Designing an antibody Fv against a PRC-barrel domain-containing protein

Our target was a PRC-barrel domain-containing protein: MRLCELENKEVINACDCKKLGYVVDLIIDECKGCIEALVIPKGGKLCGFFSDGAEYIIPYKCIRKIGPDIILVEIHEEG

The starting antibody Fv, numbered sequentially along each chain, was: VH: QVQLKQSGPGLVQPGGSLSITCTVSGFSLTDYEVHWVRQSPGKGLEWLGVIADDGDSYYNTPFTSRLSINKDNSKSQVFFKMNSLQSNDTAIYYCARDEYGRPNVMAYWGQGTLVTVSA VL: DIQMTQSPVILSVSPGERVSFSCRASQSIRYLLHWYQQRTNGSPRLLIKYRSQLQSGIPSRFSGSGSGTDFTLSINSVESEDIADYYCQQTYSAPFTFGAGTKLELK

Predicted structure:
């Protein structure tokens, strides 16, 4: 799978069916040579500000399935 | 087909008011925010503000006292109103929508509205 | 506010040449940088999102790179239809500021 293919899949949280957006960056474990996490921008209205550079950081282990159009993850958002 | 169509050009006298209607099709205003950007010879491209999907508006600081952005979701219309125009407000004004799932990435633009402020 | 500085002001090239456009932010904006093309009498057109992601429908001769404060748009072989102004924009923090632009022209 090429990176551009990964970046064009919508990330959906299975726990609440929330659409998280699209991958824009990766966190790499240099020692293991593996992907540690997916990075997805948060945007829009956040805590009285409009766009503050917040991100979802999705550990790779939270990926349940990578389909043709969707990456299904399982995360529990902090309240 | 996503489209943003803006009302036609305006001639405004100094101190006057500007109103532009951005009529959208191919999407619902309850699902997307709409940004406003202007382009002038003096300042180039300048972000003016945004109306969020829930109807709250956020403005670039210099415009907070004279800019109002509102919408009517059922009519698919966004209303841009600016007061107290001066000659340096002469510009092309754009409405724009972001790309699905990618906040603030302005993928769709209106055709622009030329606004001229003349003495 | 975050200042976006583009250089040079004007690029003059022959068809088929490789060109690069520079954009610098006054503080780190991570990957939250986008590139737009504007042809004469046209609206801005999104080319590149998030520093390097090619927008659908944009020719593959366009590419983007960089991170933090320094970003580059490249055209690997300029065509006559690429004659336009090019703008970068940050969306790290409102107000979402643009660079002053770089004009691309043919010799």
């Amino acid at each position: 799978m090429r990176l551009c293919e990964l970046e064009n899949k919508e990330v959906i949280n299975a726990c609440d069916c929330k659409k998280l957006g699209y991958v824009v960056d990766l966190i790499i474990d240099e020692c293991k040579g593996c992907i540690e996490a997916l990075v997805i921008p948060k945007g829009g209205k956040l805590c009285g500000f409009f766009s503050d550079g917040a991100e979802y950081i999705i550990p790779y282990k939270c990926i349940r399935k990578i389909g043709p159009d969707i990456i299904l993850v399982e995360i529990h958002e902090e309240g | 087909q996503v489209q943003l169509k803006q009302s036609g050009p305006g001639l405004v006298q100094p101190g006057g008011s500007l109103s532009i209607t951005c009529t959208v099709s191919g999407f619902s205003l309850t699902d997307y925010e709409v940004h406003w950007v202007r382009q002038s010879p003096g300042k180039g491209l300048e972000w003016l503000g945004v109306i969020a999907d829930d109807g709250d508006s956020y403005y670039n600081t210099p415009f907070t006292s004279r800019l109002s952005i509102n919408k009517d979701n059922s009519k698919s219309q966004v209303f841009f109103k600016m007061n107290s125009l001066q000659s340096n407000d002469t510009a092309i004004y754009y409405c724009a929508r972001d790309e699905y799932g990618r906040p603030n990435v302005m993928a769709y633009w209106g055709q622009g509205t030329l606004v001229t402020v003349s003495a | 506010d975050i200042q976006m500085t583009q250089s040079p002001v004007i690029l003059s090239v022959s068809p088929g040449e490789r060109v690069s456009f520079s954009c610098r932010a006054s503080q780190s904006i991570r990957y939250l940088l986008h590139w737009y093309q504007q042809r004469t009498n046209g609206s801005p057109r999104l080319l590149i999102k998030y520093r390097s992601q090619l927008q659908s429908g944009i020719p593959s001769r366009f590419s983007g790179s960089g991170s933090g404060t320094d970003f580059t748009l490249s055209i690997n072989s300029v065509e006559s239809e690429d004659i336009a102004d090019y703008y970068c924009q940050q969306t790290y923090s409102a107000p979402f500021t643009f660079g002053a632009g770089t004009k691309l022209e043919l010799k």

Every structure and binding effect I describe was predicted by computer, and none was measured.

Mutant 1. With VH E33A and VH Y58Q applied, predicted binding stayed about the same. VH E33 had only grazed target G44, and alanine made no lasting contact. VH Q58 lay against target F50, as the tyrosine had, and added a hydrogen bond to its backbone, while VH A52 and D56 picked up target F50 and K45, respectively. Those extra contacts brought no net benefit, so the starting design remained the current lead.

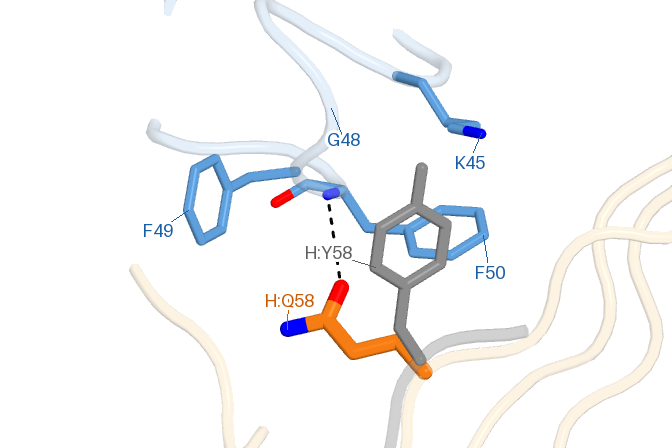
VH Y58Q is shown with target K45, G48, F49 and F50, with the old side chain in gray, the new in orange and the target residues in blue. These views use one predicted model apiece and draw its polar contacts as dashes; the discussion ignores those that don't recur across predictions.

Mutant 2. The VH H35N mutant, modelled with the target, was seemingly a far weaker binder. VH H35 had no stable contact with the target, yet with asparagine there the complex could not be placed reliably. The contacts don't explain this, though the histidine may have supported the antibody's own binding loops. The swap was dropped.

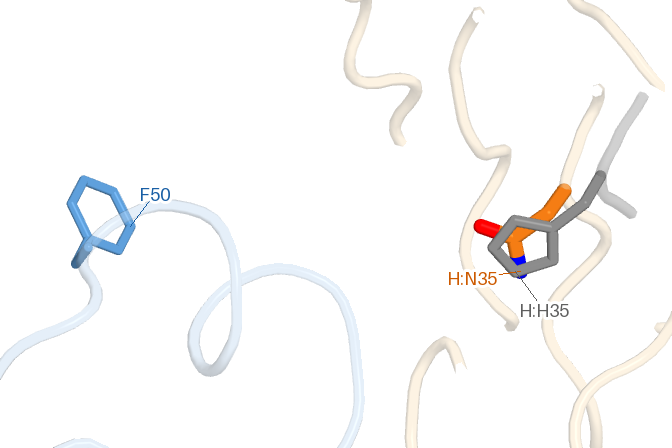
VH H35N is shown with target F50.

Mutant 3. When the binder took on VH Y58V and VL L32R, its predicted engagement with the target was enhanced. At VH 58, contact moved from target F50 to G48 and F49. VL L32 had only brushed target G53, whereas arginine rested against it and hydrogen-bonded to the backbone of target A54. A long hydrogen-bond donor plausibly suited this loop, but neither swap was tried alone. Both were carried forward in the current lead.

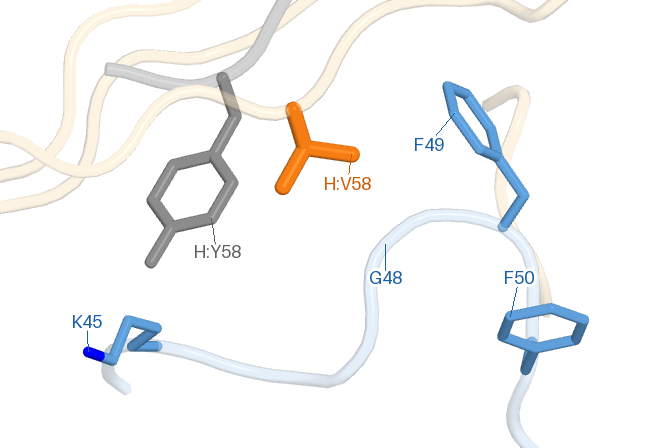
VH Y58V is shown with target K45, G48, F49 and F50.

Mutant 4. In silico, VH D98E with VL R32Y left affinity about unchanged. Neither acid at VH 98 held on to the target. VL Y32 kept the contact with target G53 and the bond to the A54 backbone, and also met P41, so tyrosine apparently could do arginine's job. Nearby, VL R30 gained packing against target G53, and VL Y31 lost its packing against target E55. The current lead stood.

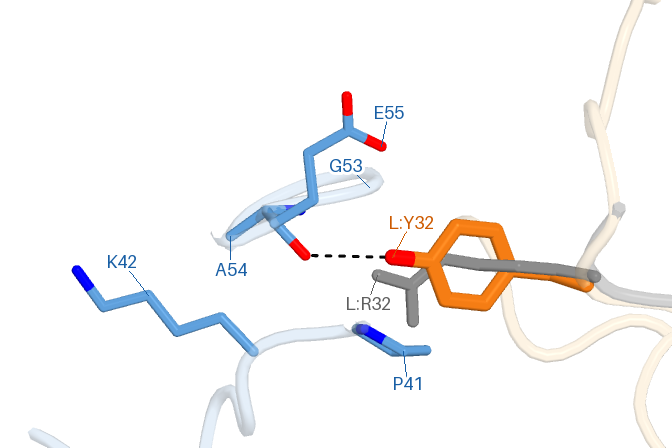
VL R32Y is shown with target P41, K42, G53, A54 and E55.

Mutant 5. The mutant carrying VH G101N and VL Y31K was predicted to underperform the current lead by a wide margin. VH N101 bonded to target E10 and leaned on Y22, where glycine had made little contact. VL Y31, however, had covered target V24, D25, V39, P41 and E55, with a hydrogen bond to E55. Lysine kept only target D25, forming a salt bridge there while VL R51 lost its own. Losing the ring from a largely hydrophobic patch was a likely cause, though not isolated. Neither swap was kept.

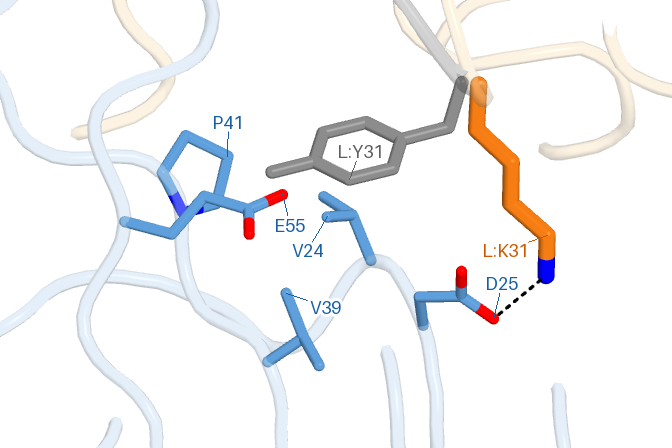
VL Y31K is shown with target V24, D25, V39, P41 and E55.

Mutant 6. Computed binding strength for VL S52R was higher than for the current lead. Serine had made no lasting contact, but arginine formed a salt bridge with target E7 and a hydrogen bond to the backbone of target V24. Its length and positive charge presumably let it use an acid that serine could not reach. This single swap joined the current lead.

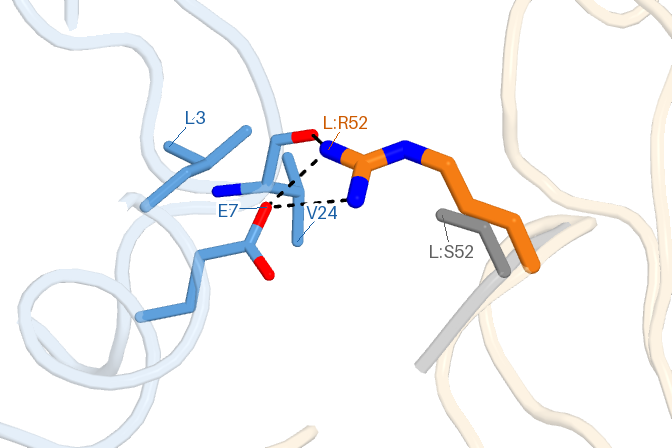
VL S52R is shown with target L3, E7 and V24.

Mutant 7. With VL R30N applied, modelled binding was roughly maintained. Arginine had formed a salt bridge with target E55 and a hydrogen bond to the G53 backbone, while asparagine merely skimmed E55. VL R32 also lost a bond it had been making to the backbone of target K42. These links were apparently dispensable, perhaps because water competes for such polar groups. The current lead kept its arginine.

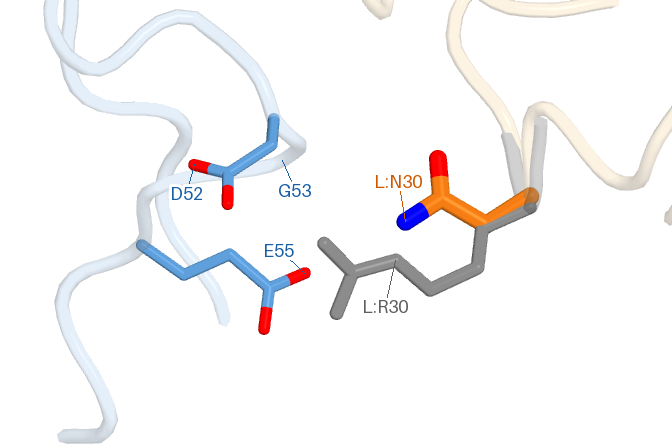
VL R30N is shown with target D52, G53 and E55.

Mutant 8. Modelled in the complex, VH R102T looked like a weaker binder. Arginine had lain against target Y22 and donated a hydrogen bond to the backbone of target E7. Threonine hardly reached Y22 and was probably too short for either job. VL R52 also lost its bond to the target V24 backbone, and the swap was set aside.

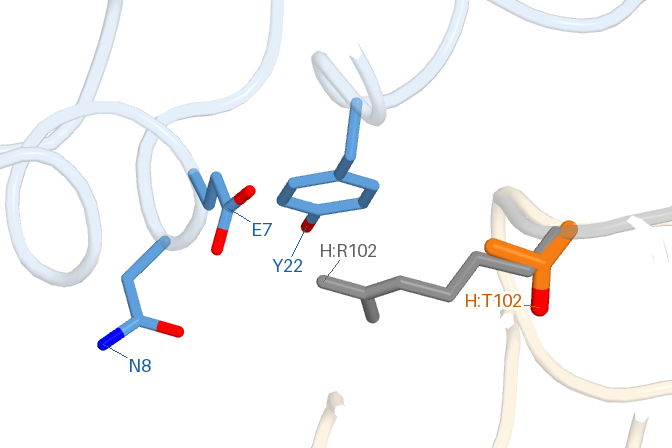
VH R102T is shown with target E7, N8 and Y22.

Mutant 9. When the binder took on both VH R102T and VL Y92E, its predicted engagement was severely impaired. Threonine gave up the same contacts as before. VL Y92 had rested on target D52 and G53, with a backbone-to-backbone hydrogen bond to G53, and glutamate scarcely met either. VL R32 also let go of target P41 and K42, although VH V50 gained target F50. Since the drop exceeded that for VH R102T alone, the glutamate seemed to add harm, perhaps through lost packing and repulsion from target D52. Both swaps were discarded.

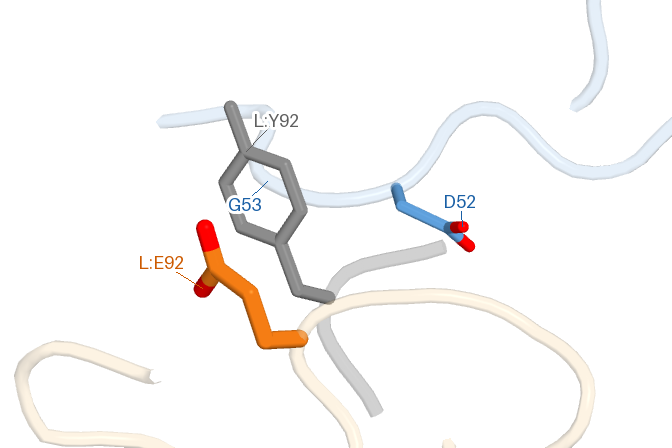
VL Y92E is shown with target D52 and G53.

Mutant 10. In silico, VL R30L with VL Y50H lowered the expected affinity. Leucine gave up the arginine's links to target G53 and E55. Histidine kept the tyrosine's contact with target V24 but lost P41, and VL R52 lost its bond to the V24 backbone. Because VL R30N had been tolerated, I suspect the smaller ring at VL 50, though leucine could have carried its own cost. The current lead was unchanged.

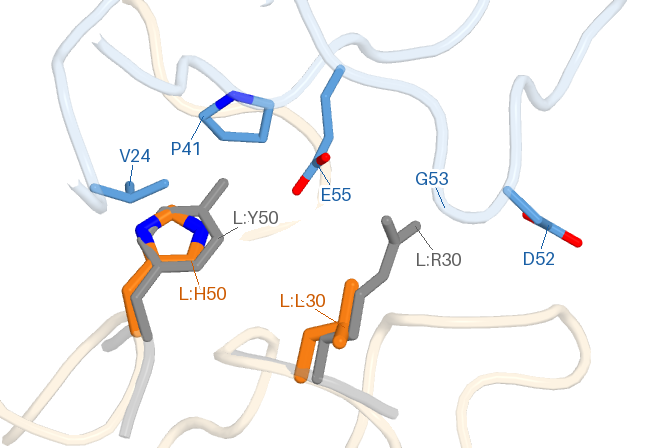
VL Y50H and VL R30L are shown with target V24, P41, D52, G53 and E55.

Mutant 11. The VL Q53I mutant fell far short of the current lead in predicted binding. Glutamine had sat against target E7 and hydrogen-bonded to the backbone of target V23. Isoleucine still touched E7 and added V24, but its side chain had no way to make that bond. Extra hydrophobic contact apparently could not replace a polar partner for the backbone, and glutamine stayed.

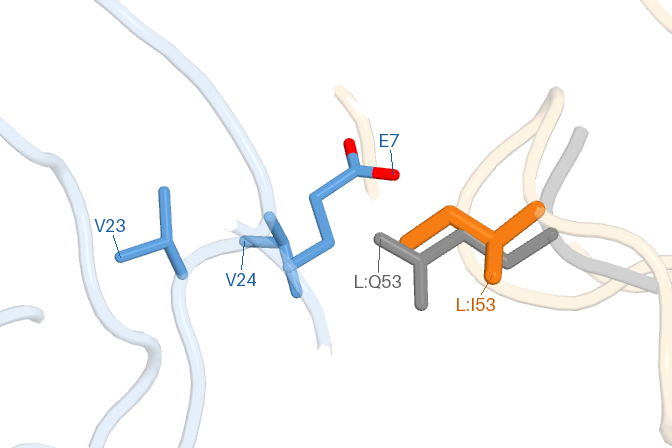
VL Q53I is shown with target E7, V23 and V24.

Mutant 12. Modelled binding strength for VH R102Y with VL Y31H was lower than for the current lead. VH Y102 lay against target Y22 and V24 but lacked the bond to the E7 backbone. VL H31 retained target V24 and the bond to E55 while losing V39 and P41. Elsewhere, VH G101 gained a backbone bond to target Y22, VH P103 replaced VL R32 against target P41, and VH Y100 lost its bond to target K19. Either swap could have been responsible, and neither was kept.

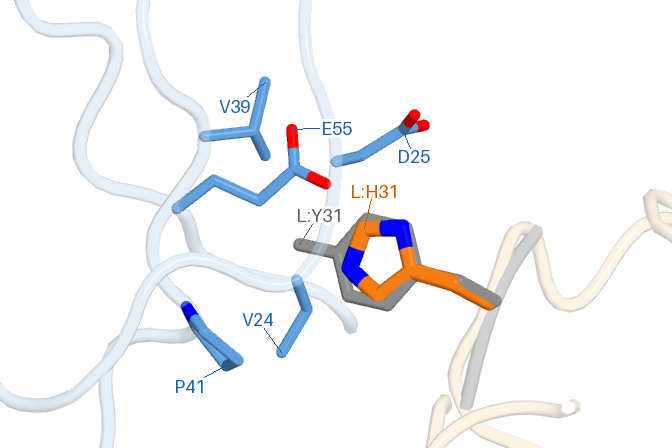
VL Y31H is shown with target V24, D25, V39, P41 and E55.

Mutant 13. With VL Y92W and VL P95V applied, predicted binding was reduced. Tryptophan preserved the tyrosine's contacts with target D52 and G53, and neither residue at VL 95 steadily touched the target. The only bond lost, from VL R30 to the target G53 backbone, had seemed dispensable earlier, so the contacts explain little. Removing proline may have loosened the loop, or the larger ring may have fitted less well. The pair was dropped.

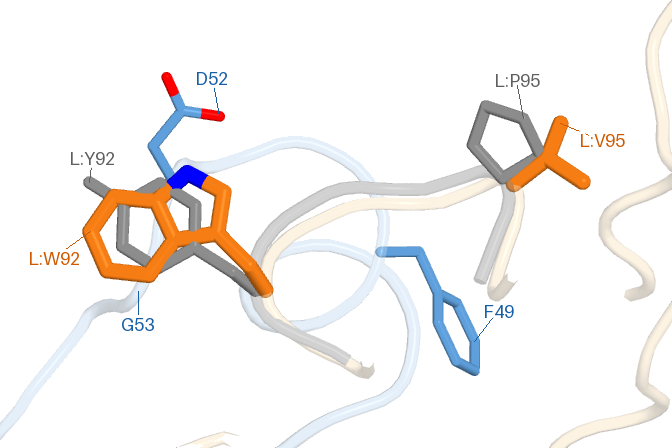
VL Y92W and VL P95V are shown with target F49, D52 and G53.

Mutant 14. The VL Y50W mutant, modelled with the target, seemed little different as a binder. Tryptophan spanned target V24 and P41 just as tyrosine had, suggesting that either large ring would serve. VH R102 gained a bond to target N8, and VH P103 took over from VL R32 against target P41. VL R52 lost its bond to the target V24 backbone, so that loss need not be costly. The current lead stood.

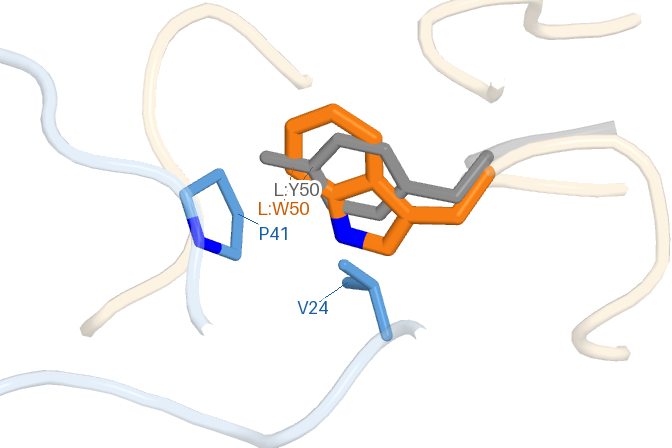
VL Y50W is shown with target V24 and P41.

Mutant 15. When the binder took on VL Q53N, its computed engagement was impaired. Asparagine offered the same amide on a chain one carbon shorter, but it only grazed target E7 and N8 and missed the V23 backbone. The bond to the target V24 backbone passed from VL R52 to VL R51. Taken with the isoleucine result, this suggested that the position needed both reach and polarity. The swap was not kept.

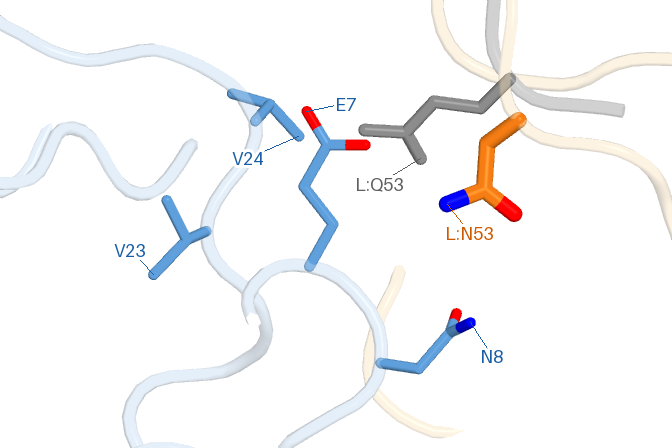
VL Q53N is shown with target E7, N8, V23 and V24.

Mutant 16. In silico, VL Y92F made no real difference to affinity. Like tyrosine, phenylalanine rested on target D52 and G53 and kept the backbone-to-backbone bond with G53. The ring and main chain therefore seemed to do the work, with little help from the hydroxyl. The current lead retained tyrosine.

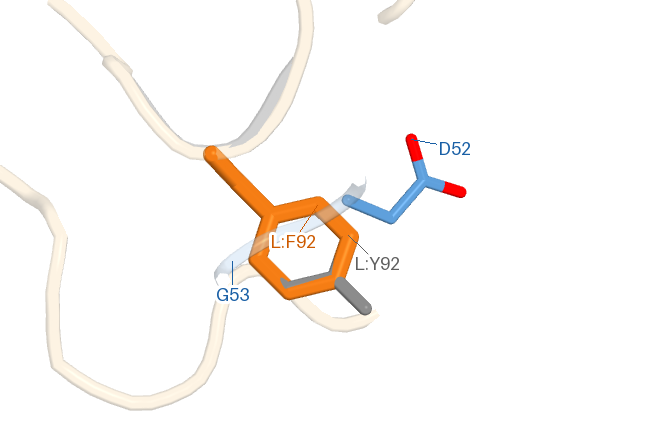
VL Y92F is shown with target D52 and G53.

Mutant 17. The mutant carrying VL R32D and VL S93Q underperformed the current lead in modelled binding. VL R32 had pressed against target P41 and G53 and bonded to the backbones of K42 and A54, and aspartate held none of these. VL Q93 just brushed target D52, where serine had made no stable contact. A short acid cannot donate hydrogen bonds to backbone carbonyls, which may explain the decline, although the swaps were not separated. Neither was carried forward.

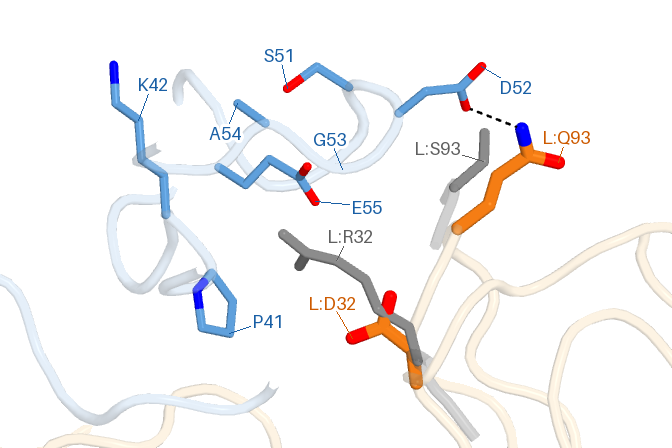
VL R32D and VL S93Q are shown with target P41, K42, D52, G53 and A54.

The best design overall was therefore mutant 6, which carried VH Y58V, VL L32R and VL S52R. It was predicted to bind far better than the starting design, and its interface was modelled with confidence.

Its sequence was: VH: QVQLKQSGPGLVQPGGSLSITCTVSGFSLTDYEVHWVRQSPGKGLEWLGVIADDGDSVYNTPFTSRLSINKDNSKSQVFFKMNSLQSNDTAIYYCARDEYGRPNVMAYWGQGTLVTVSA VL: DIQMTQSPVILSVSPGERVSFSCRASQSIRYRLHWYQQRTNGSPRLLIKYRRQLQSGIPSRFSGSGSGTDFTLSINSVESEDIADYYCQQTYSAPFTFGAGTKLELK

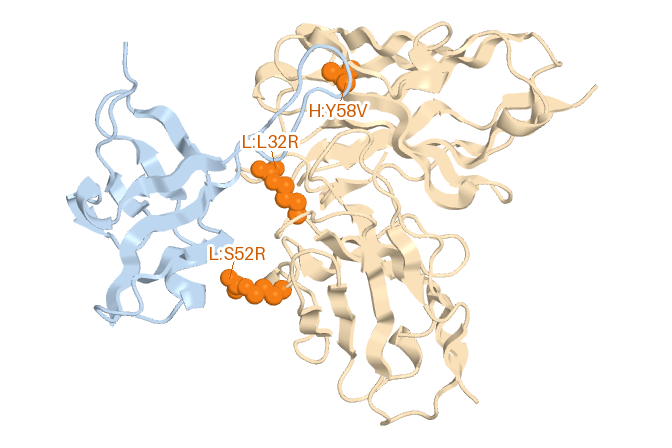
The whole final complex is shown with the target in pale blue, the binder in pale orange and the side chains of VH Y58V, VL L32R and VL S52R as orange spheres.

So what did this target want from a binder? The predictions favored long hydrogen-bond donors that reached its acids and backbone. Arginine at VL 52, paired with target E7, was the one gain traced to a single swap. Glutamine at VL 53 and arginine at VH 102 were worth keeping for the backbones of target V23 and E7. At VL 32, arginine suited the loop around target G53, and apparently so did tyrosine, though arginine's gain came jointly with valine at VH 58, which finished against target K45.

They also favored large aromatic rings: tyrosine at VL 31 over target V24, V39 and P41, tyrosine or tryptophan at VL 50 over target V24 and P41, and tyrosine or phenylalanine at VL 92 against target D52 and G53. VH Y100, VH P103 and VL R51 contributed contacts too, but were never varied.

The predictions argued against shortening VL 53 or VH 102, making VL 53 hydrophobic, or putting asparagine in place of VH H35, despite its lack of steady target contact. Less certainly, because the swaps came in pairs, they disfavored acids at VL 32 and 92, lysine or histidine at VL 31, histidine at VL 50, and the loss of proline at VL 95.